Designing a nanobody against a Nitrospira carrier domain

The target is a carrier domain-containing protein from Nitrospira sp., possibly just one domain of it, and the binder is a 122-residue nanobody.

Target sequence: MVNNAIEERVREIILERVPKSRKEGLGSTDQLLSGGLLDSLGILDVVTILEQTFDLTVDDEELVPENFESIESISAFIHKKRGAAESGPSKDV

Starting nanobody: QVQLQESGGGLVQAGGSLRLSCAVSGSIGTVFIMGWYRQAPGKQREFVASIWRVGSTIYRDSVKGRFTISRDNAKNTVYLQMNSLKPEDTAVYYCNALARPGPGSRLLAIYWGQGTQVTVSS

Computed backbone of the complex, before any changes:
Amino acid sequence: MVNNAIEERVREIILERVPKSRKEGLGSTDQLLSGGLLDSLGILDVVTILEQTFDLTVDDEELVPENFESIESISAFIHKKRGAAESGPSKDV
Amino acid sequence: QVQLQESGGGLVQAGGSLRLSCAVSGSIGTVFIMGWYRQAPGKQREFVASIWRVGSTIYRDSVKGRFTISRDNAKNTVYLQMNSLKPEDTAVYYCNALARPGPGSRLLAIYWGQGTQVTVSS
């Protein structure tokens, strides 16, 4: 399954929050946390923007490094959250 | 009022060790991440290490194997054990927390300590 739309939006959000010198060549698997690109303020900003952009809530137990280490990880987390919300019974048909 | 209080900084010879502590005081909600950042004069503040509520730790590559972050959840205190110190580790070290401001809050907040100086002489 291709999730380019989610990844592209996530990439835009992350690129606005990393230093200009680090934007070029930032890959989807590059380590945002251990690479020092996303500090605590960055994580707070990212969580806030992701909740607004994708109309979702990040639960306390979901604030874990595995969900935020890379653009790919964030994108997979968003896809999973939206897929769960969208895969409920067909109550509108 | 929530405060982060660093201690343990000082002057040490290259190859030496220091242990930094950071205690959270005041009425705070769930703490998700505690960590250490550092800033040398004329440079940008940089990430050093973090410990997440689930116990996972993350380190800047240049300190892996030399620095160890740990916590005492009962005291809401985080520690940074710094071994094999080098002159390039000289900086003001800041404690940081990402947390709920109070019990029952759905908000996230960032808290910073005032910083503690670490000076490594050659």

The site spans helices and loops, mixing hydrophobic target residues such as L33, L41, I43, L44, L63 and P65 with polar ones such as S40 and D60. All structures and binding effects here are computed, not measured. Numbering is sequential along each chain, without an antibody scheme, and residues are the binder's unless assigned to the target. Each mutant is built on and compared with the best design so far, the incumbent.

1. Does W52Y+I110Y hurt binding? Yes, it is predicted to hurt badly. In CDR2, W52 covers target L33, I43, L63, V64 and P65, while the smaller tyrosine reaches only V64 and P65. In CDR3, Y110 loses the isoleucine's contact with target L44. Either loss of hydrophobic burial could be responsible.

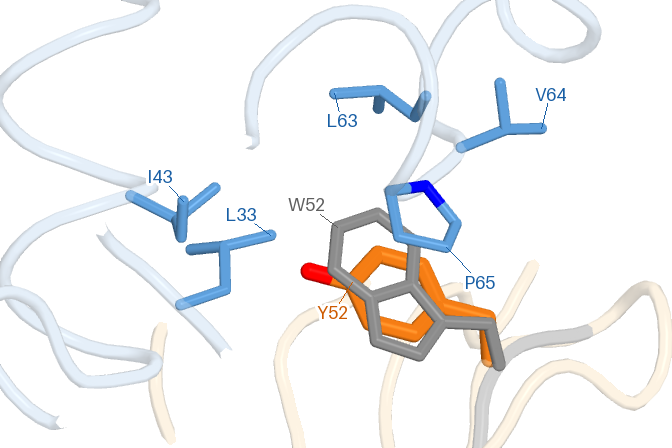
W52Y beside target L33, I43, L63, V64 and P65, with the old side chain gray, the new one orange and target residues blue. Dashes in these pictures mark polar contacts in a single prediction; the text follows the consensus of the predictions, so the two can differ.

2. Does W52D+V54N enhance binding? No, predicted binding falls sharply. The mutant cannot be placed reliably, so its contacts are unknown. Trading the tryptophan, and a valine that rests on target V64, for small polar residues probably leaves the hydrophobic patch without a partner.

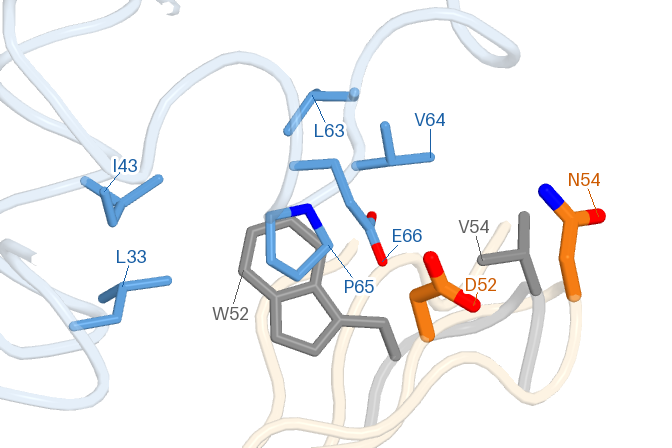
W52D+V54N with target L33, I43 and L63 through E66.

3. F32Y+R53Y: keep or toss, binding-wise? Toss; modelled binding is far worse. In CDR1, Y32 meets target D60 and L63 just as phenylalanine does. R53 only grazes target D60, and Y53 finds no lasting partner. L98 and L108 lose target I43 and V47, respectively, but these small changes hardly explain the drop.

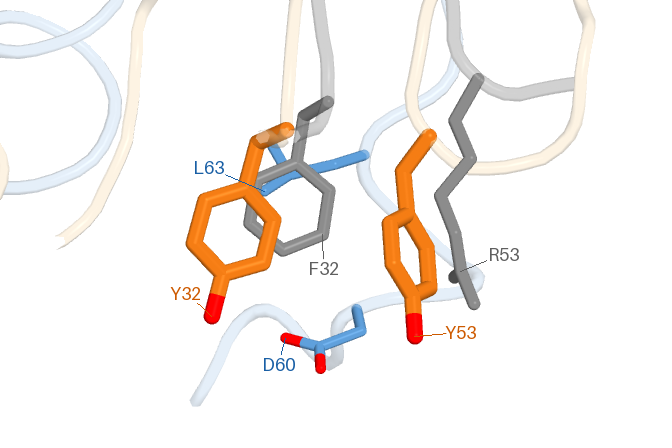
F32Y+R53Y near target D60 and L63.

4. Does W52M+N96L weaken binding? Yes, greatly, by prediction. Methionine retains target L33 and P65 but gives up I43, L63 and V64, suggesting that a flexible chain cannot replace the broad ring. In CDR3, leucine cannot form N96's hydrogen bond to target S40.

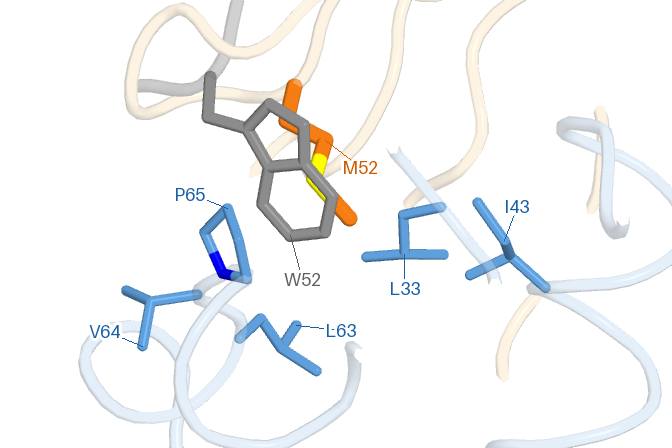
W52M with target L33, I43, L63, V64 and P65.

5. Will Y59I+I110R let the binder engage the target more strongly? No, it is expected to bind less strongly. Y59 in CDR2 brushes target S34, and isoleucine loses even that. R110 stays against target L41 and L44 but leaves S40, and its charge may sit poorly beside the leucines.

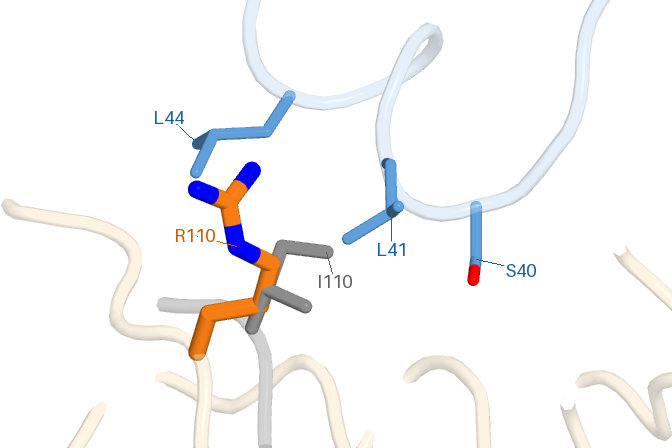
I110R with target S40, L41 and L44.

6. Does F32Y+I58Y+L98F+R100Y hurt binding? No, predicted binding is essentially unchanged, and the incumbent stays. Y32 adds a hydrogen bond to target D60, and Y58 preserves the isoleucine's contacts with target L33, S34 and P65. In CDR3, F98 exchanges target I43 for S40 and L41, while Y100 trades a salt bridge with target D60 for a hydrogen bond to target V58's backbone. Gains and losses may cancel.

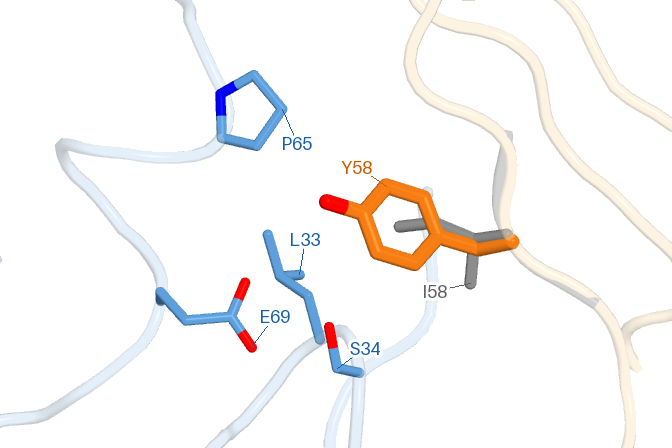
I58Y with target L33, S34, P65 and E69, the old binder overlaid on the new pose.

7. Does V54A+R100L+L108E+A109P enhance binding? No, it greatly reduces computed binding. A54 loses target V64, L100 cannot form the salt bridge to target D60, and P109 drops a faint contact with target L44. In CDR3, L108 lies against target L44, V47 and L63, whereas glutamate retains only L44, plausibly because charge suits this greasy surface poorly. The binder also shifts position.

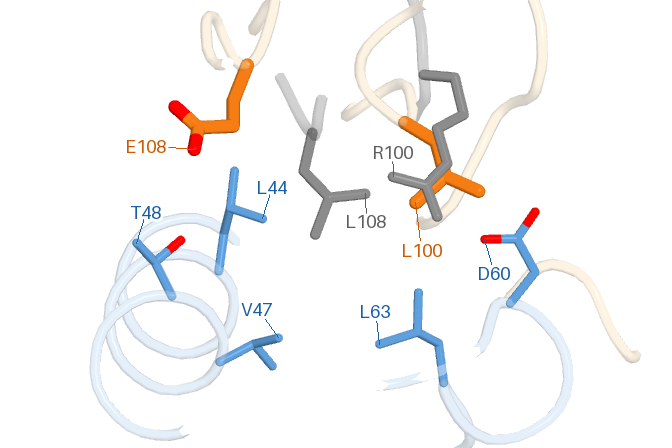
L108E+R100L with target L44, V47, T48, D60 and L63.

8. T30Y+I58A: keep or toss? Keep; predicted binding improves, making this the incumbent. In CDR1, tyrosine lies against target D60, which threonine hardly reaches. A58 gives up target S34 and P65 and only skims target L33, while framework F47 gains target D39. The new ring may help, or the smaller residue may let the binder settle differently.

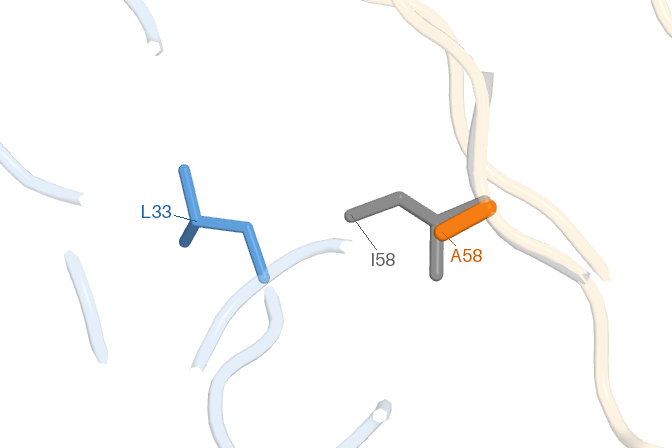
I58A near target L33, the old binder overlaid on the new pose.

9. Does S56K+I110N weaken binding? No, it strengthens it in the model, and both mutations carry forward. In CDR2, the longer K56 adds target L33 to serine's contact with target P65. N110 gives up target L44 but keeps L41 and hydrogen-bonds to the side chain and backbone of target S40, so a small amide seems to suit this spot. Y59 also gains a backbone-to-backbone hydrogen bond with target S34.

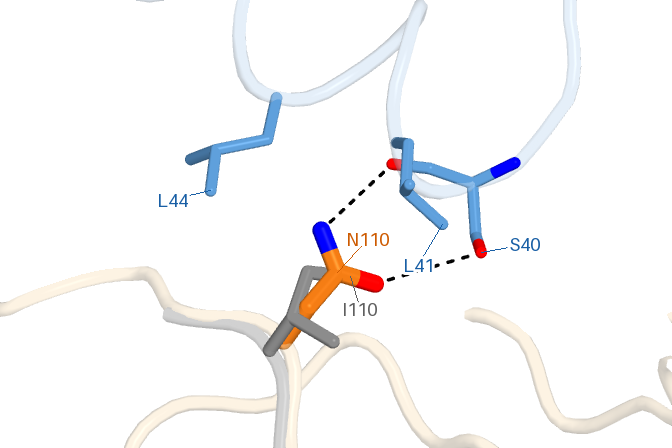
I110N with target S40, L41 and L44.

10. Will L98N+L108Y let the binder engage more strongly? No, less strongly, by prediction. N98 trades target I43 for a hydrogen bond to target S40's backbone. Y108 keeps target L44 and L63, adds V47 and hydrogen-bonds to target E51. Across the interface, however, Y59's backbone bond disappears, K56 leaves target L33 and F47 leaves target G36, which may outweigh the gains.

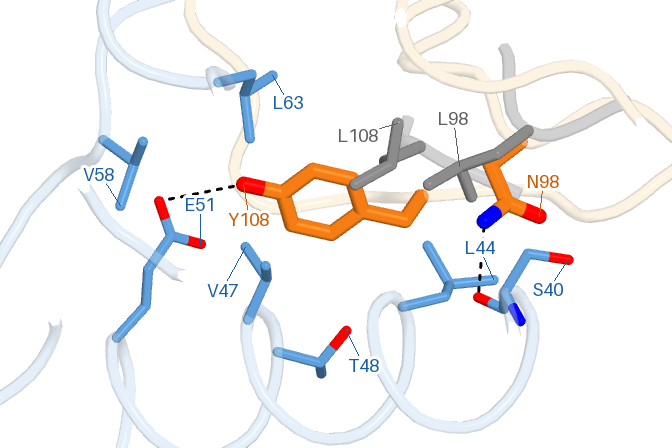
L108Y+L98N with target S40, L44, V47, E51 and L63.

11. Does I33L+T57A+L98E+A109E hurt binding? No, it is predicted to help, and this becomes the incumbent. The binder's L33, in CDR1, adds target L33 to its contacts with target S40 and I43. E98 leaves target I43 but hydrogen-bonds to target S40 and the backbone of target L41, where the start of a helix may welcome a carboxylate. Positions 57 and 109 remain marginal. Y30 gains target L63 and a hydrogen bond to target D60's backbone. No single mutation can be credited.

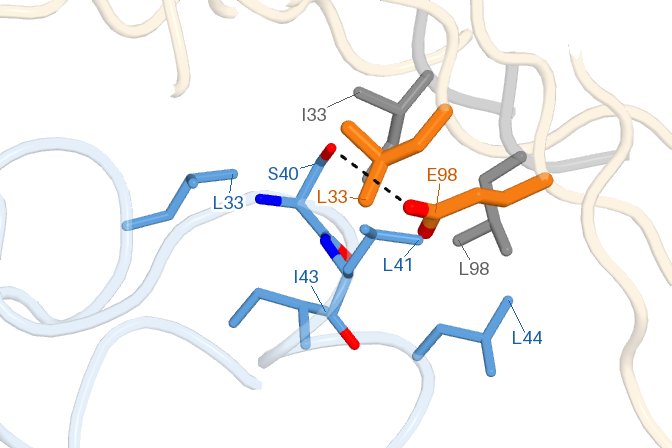
L98E+I33L with target L33, S40, L41, I43 and L44.

12. Does F32L+S105T enhance binding? No, modelled binding drops steeply. L32 keeps target L63 and adds D60, while T105 in CDR3 loses serine's slight contact with target T57. The binder moves, and Y30 loses both its backbone bond and target L63. The F32 ring may therefore help position its neighbour.

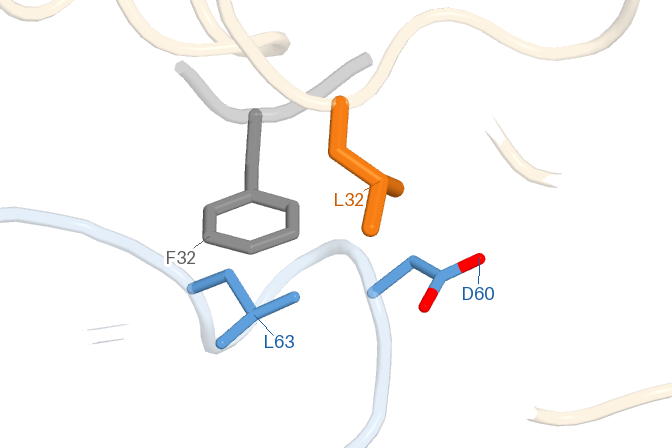
F32L with target D60 and L63.

13. Y30Q+F32M: keep or toss? Toss; predicted binding worsens greatly. Glutamine only grazes target D60, losing the tyrosine's backbone bond and its contact with target L63. M32 touches both residues, yet the binder shifts and framework Y37 loses a hydrogen bond to target S40. Flexible chains seem poor substitutes for these rings.

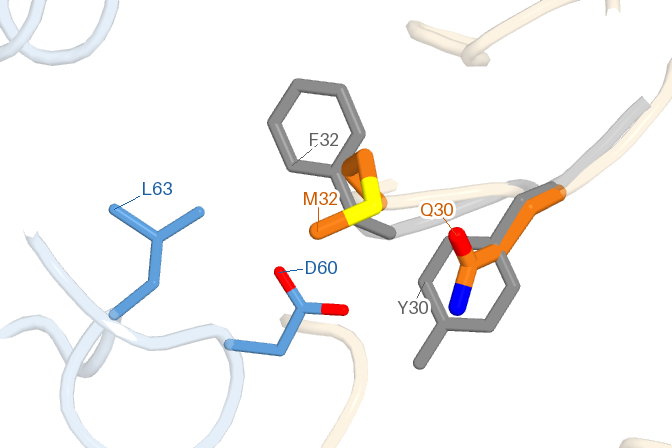
Y30Q+F32M with target D60 and L63, the old binder overlaid on the new pose.

14. Does E98L+N110T weaken binding? Yes, the predicted loss is large. L98 regains target I43 but cannot hydrogen-bond to target S40 or L41. N110, which in this incumbent simply rests against target L41 and L44, becomes a threonine touching only L44. Y30's backbone bond also goes. The lost polar anchoring is a likely contributor.

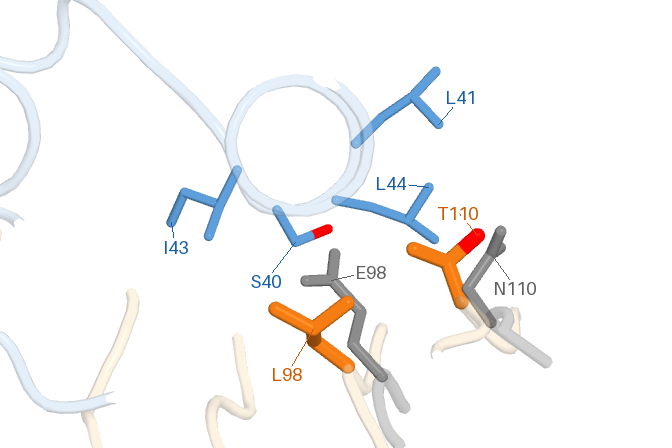
E98L+N110T with target S40, L41, I43 and L44.

15. Will Y30K+S50G+V54E+E98V let the binder engage more strongly? No, weaker binding is expected. K30 touches target D60 but loses the backbone bond and target L63. V98 retains only target L44, without glutamate's hydrogen bonds. In CDR2, G50 drops faint contacts and E54 adds target V64, while K56 loses the incumbent's salt bridge to target E69. The lost polar links probably dominate.

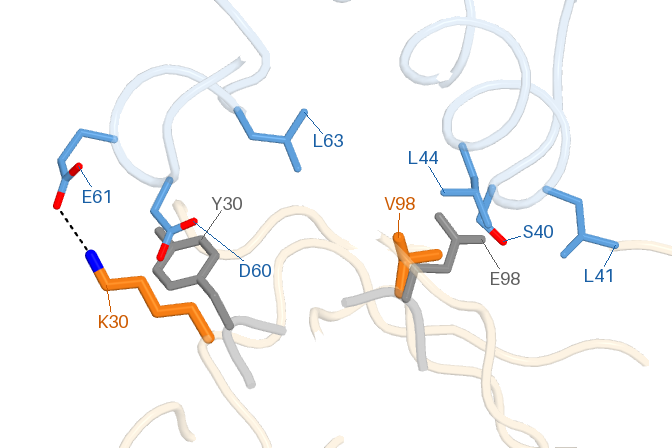
E98V+Y30K with target S40, L41, L44, D60 and L63.

16. Does Y30Q+A58L hurt binding? Yes, severely, in the model. Q30 again scarcely reaches target D60. Alanine at 58 now sits against target L33 and S34, whereas leucine keeps only L33, and E98 loses its bond to target S40. Both Y30Q mutants fare badly, which points toward the tyrosine without isolating it.

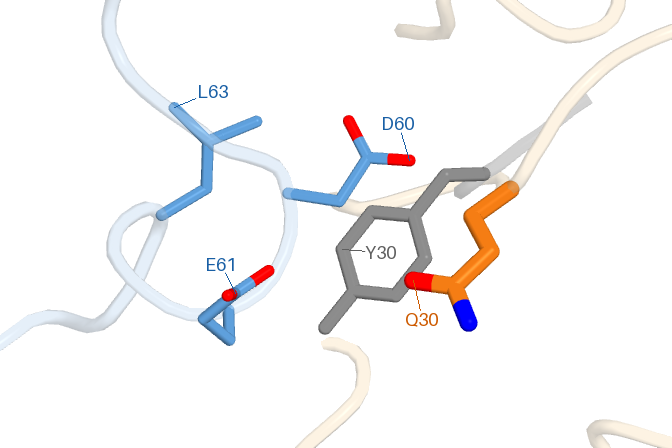
Y30Q with target D60, E61 and L63.

17. Does A58D+N110K enhance binding? No, it reduces predicted binding. D58 still meets target L33 and S34, and K110 still meets target L41 and L44, but each brings a charge next to leucine, which may be costly. The salt bridges from K56 to target E69 and from R100 to target E51 also vanish.

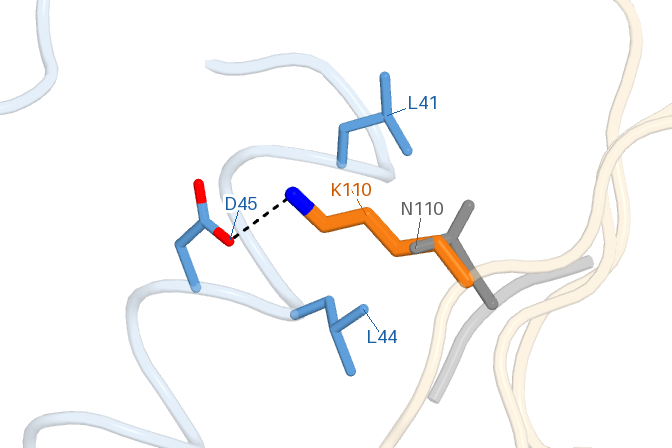
N110K with target L41, L44 and D45.

18. W52L+A58W: keep or toss? Toss; computed binding is far worse. No trustworthy placement emerges, so the explanation is inferred. Leucine is probably too small for W52's patch, which now includes target F68, and tryptophan may crowd target L33 and S34.

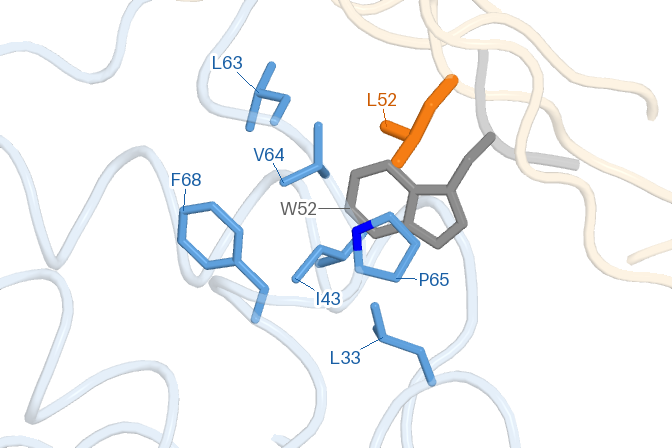
W52L with target L33, I43, L63, V64, P65 and F68.

The best design overall is mutant 11, carrying T30Y+I33L+S56K+T57A+I58A+L98E+A109E+I110N. Its interface is modelled confidently, and its predicted binding is far better than the starting design's.

Final nanobody: QVQLQESGGGLVQAGGSLRLSCAVSGSIGYVFLMGWYRQAPGKQREFVASIWRVGKAAYRDSVKGRFTISRDNAKNTVYLQMNSLKPEDTAVYYCNAEARPGPGSRLLENYWGQGTQVTVSS

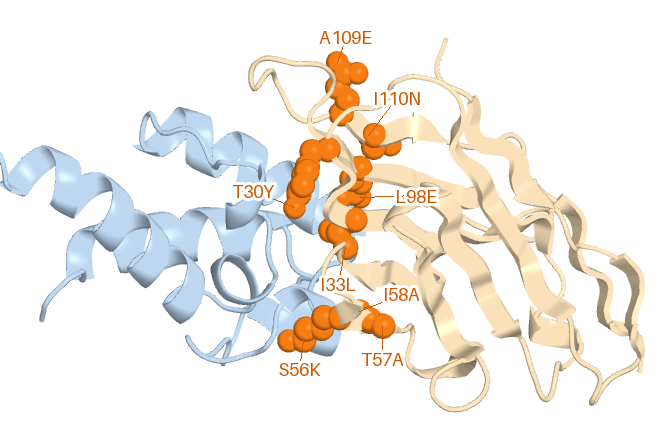
The final complex, with the target pale blue, the binder pale orange and side chains differing from the start as orange spheres.

What does this target want from a binder? Every mutant combines mutations, so preferences at single positions are inferences. The predictions favor tryptophan at 52, spread across target L33, I43, L63, V64, P65 and F68, with leucine at 33 sharing that surface. They favor aromatic rings at 30 and 32 beside target D60 and L63, and leucine at 108 against target L44 and V47. Around target S40 and L41, they favor hydrogen bonds from glutamate at 98 and framework Y37, with asparagine at 110 alongside. Alanine suits 58, although tyrosine appears tolerated in the starting design, and K56 and R100 supply salt bridges to target E69 and E51.

The predictions argue against shrinking W52, replacing the CDR1 rings with flexible chains, returning 98 to an aliphatic residue, or placing charge at 58, 108 or 110. They also caution against judging a mutation by its new contacts alone, since local gains can accompany losses elsewhere on the interface.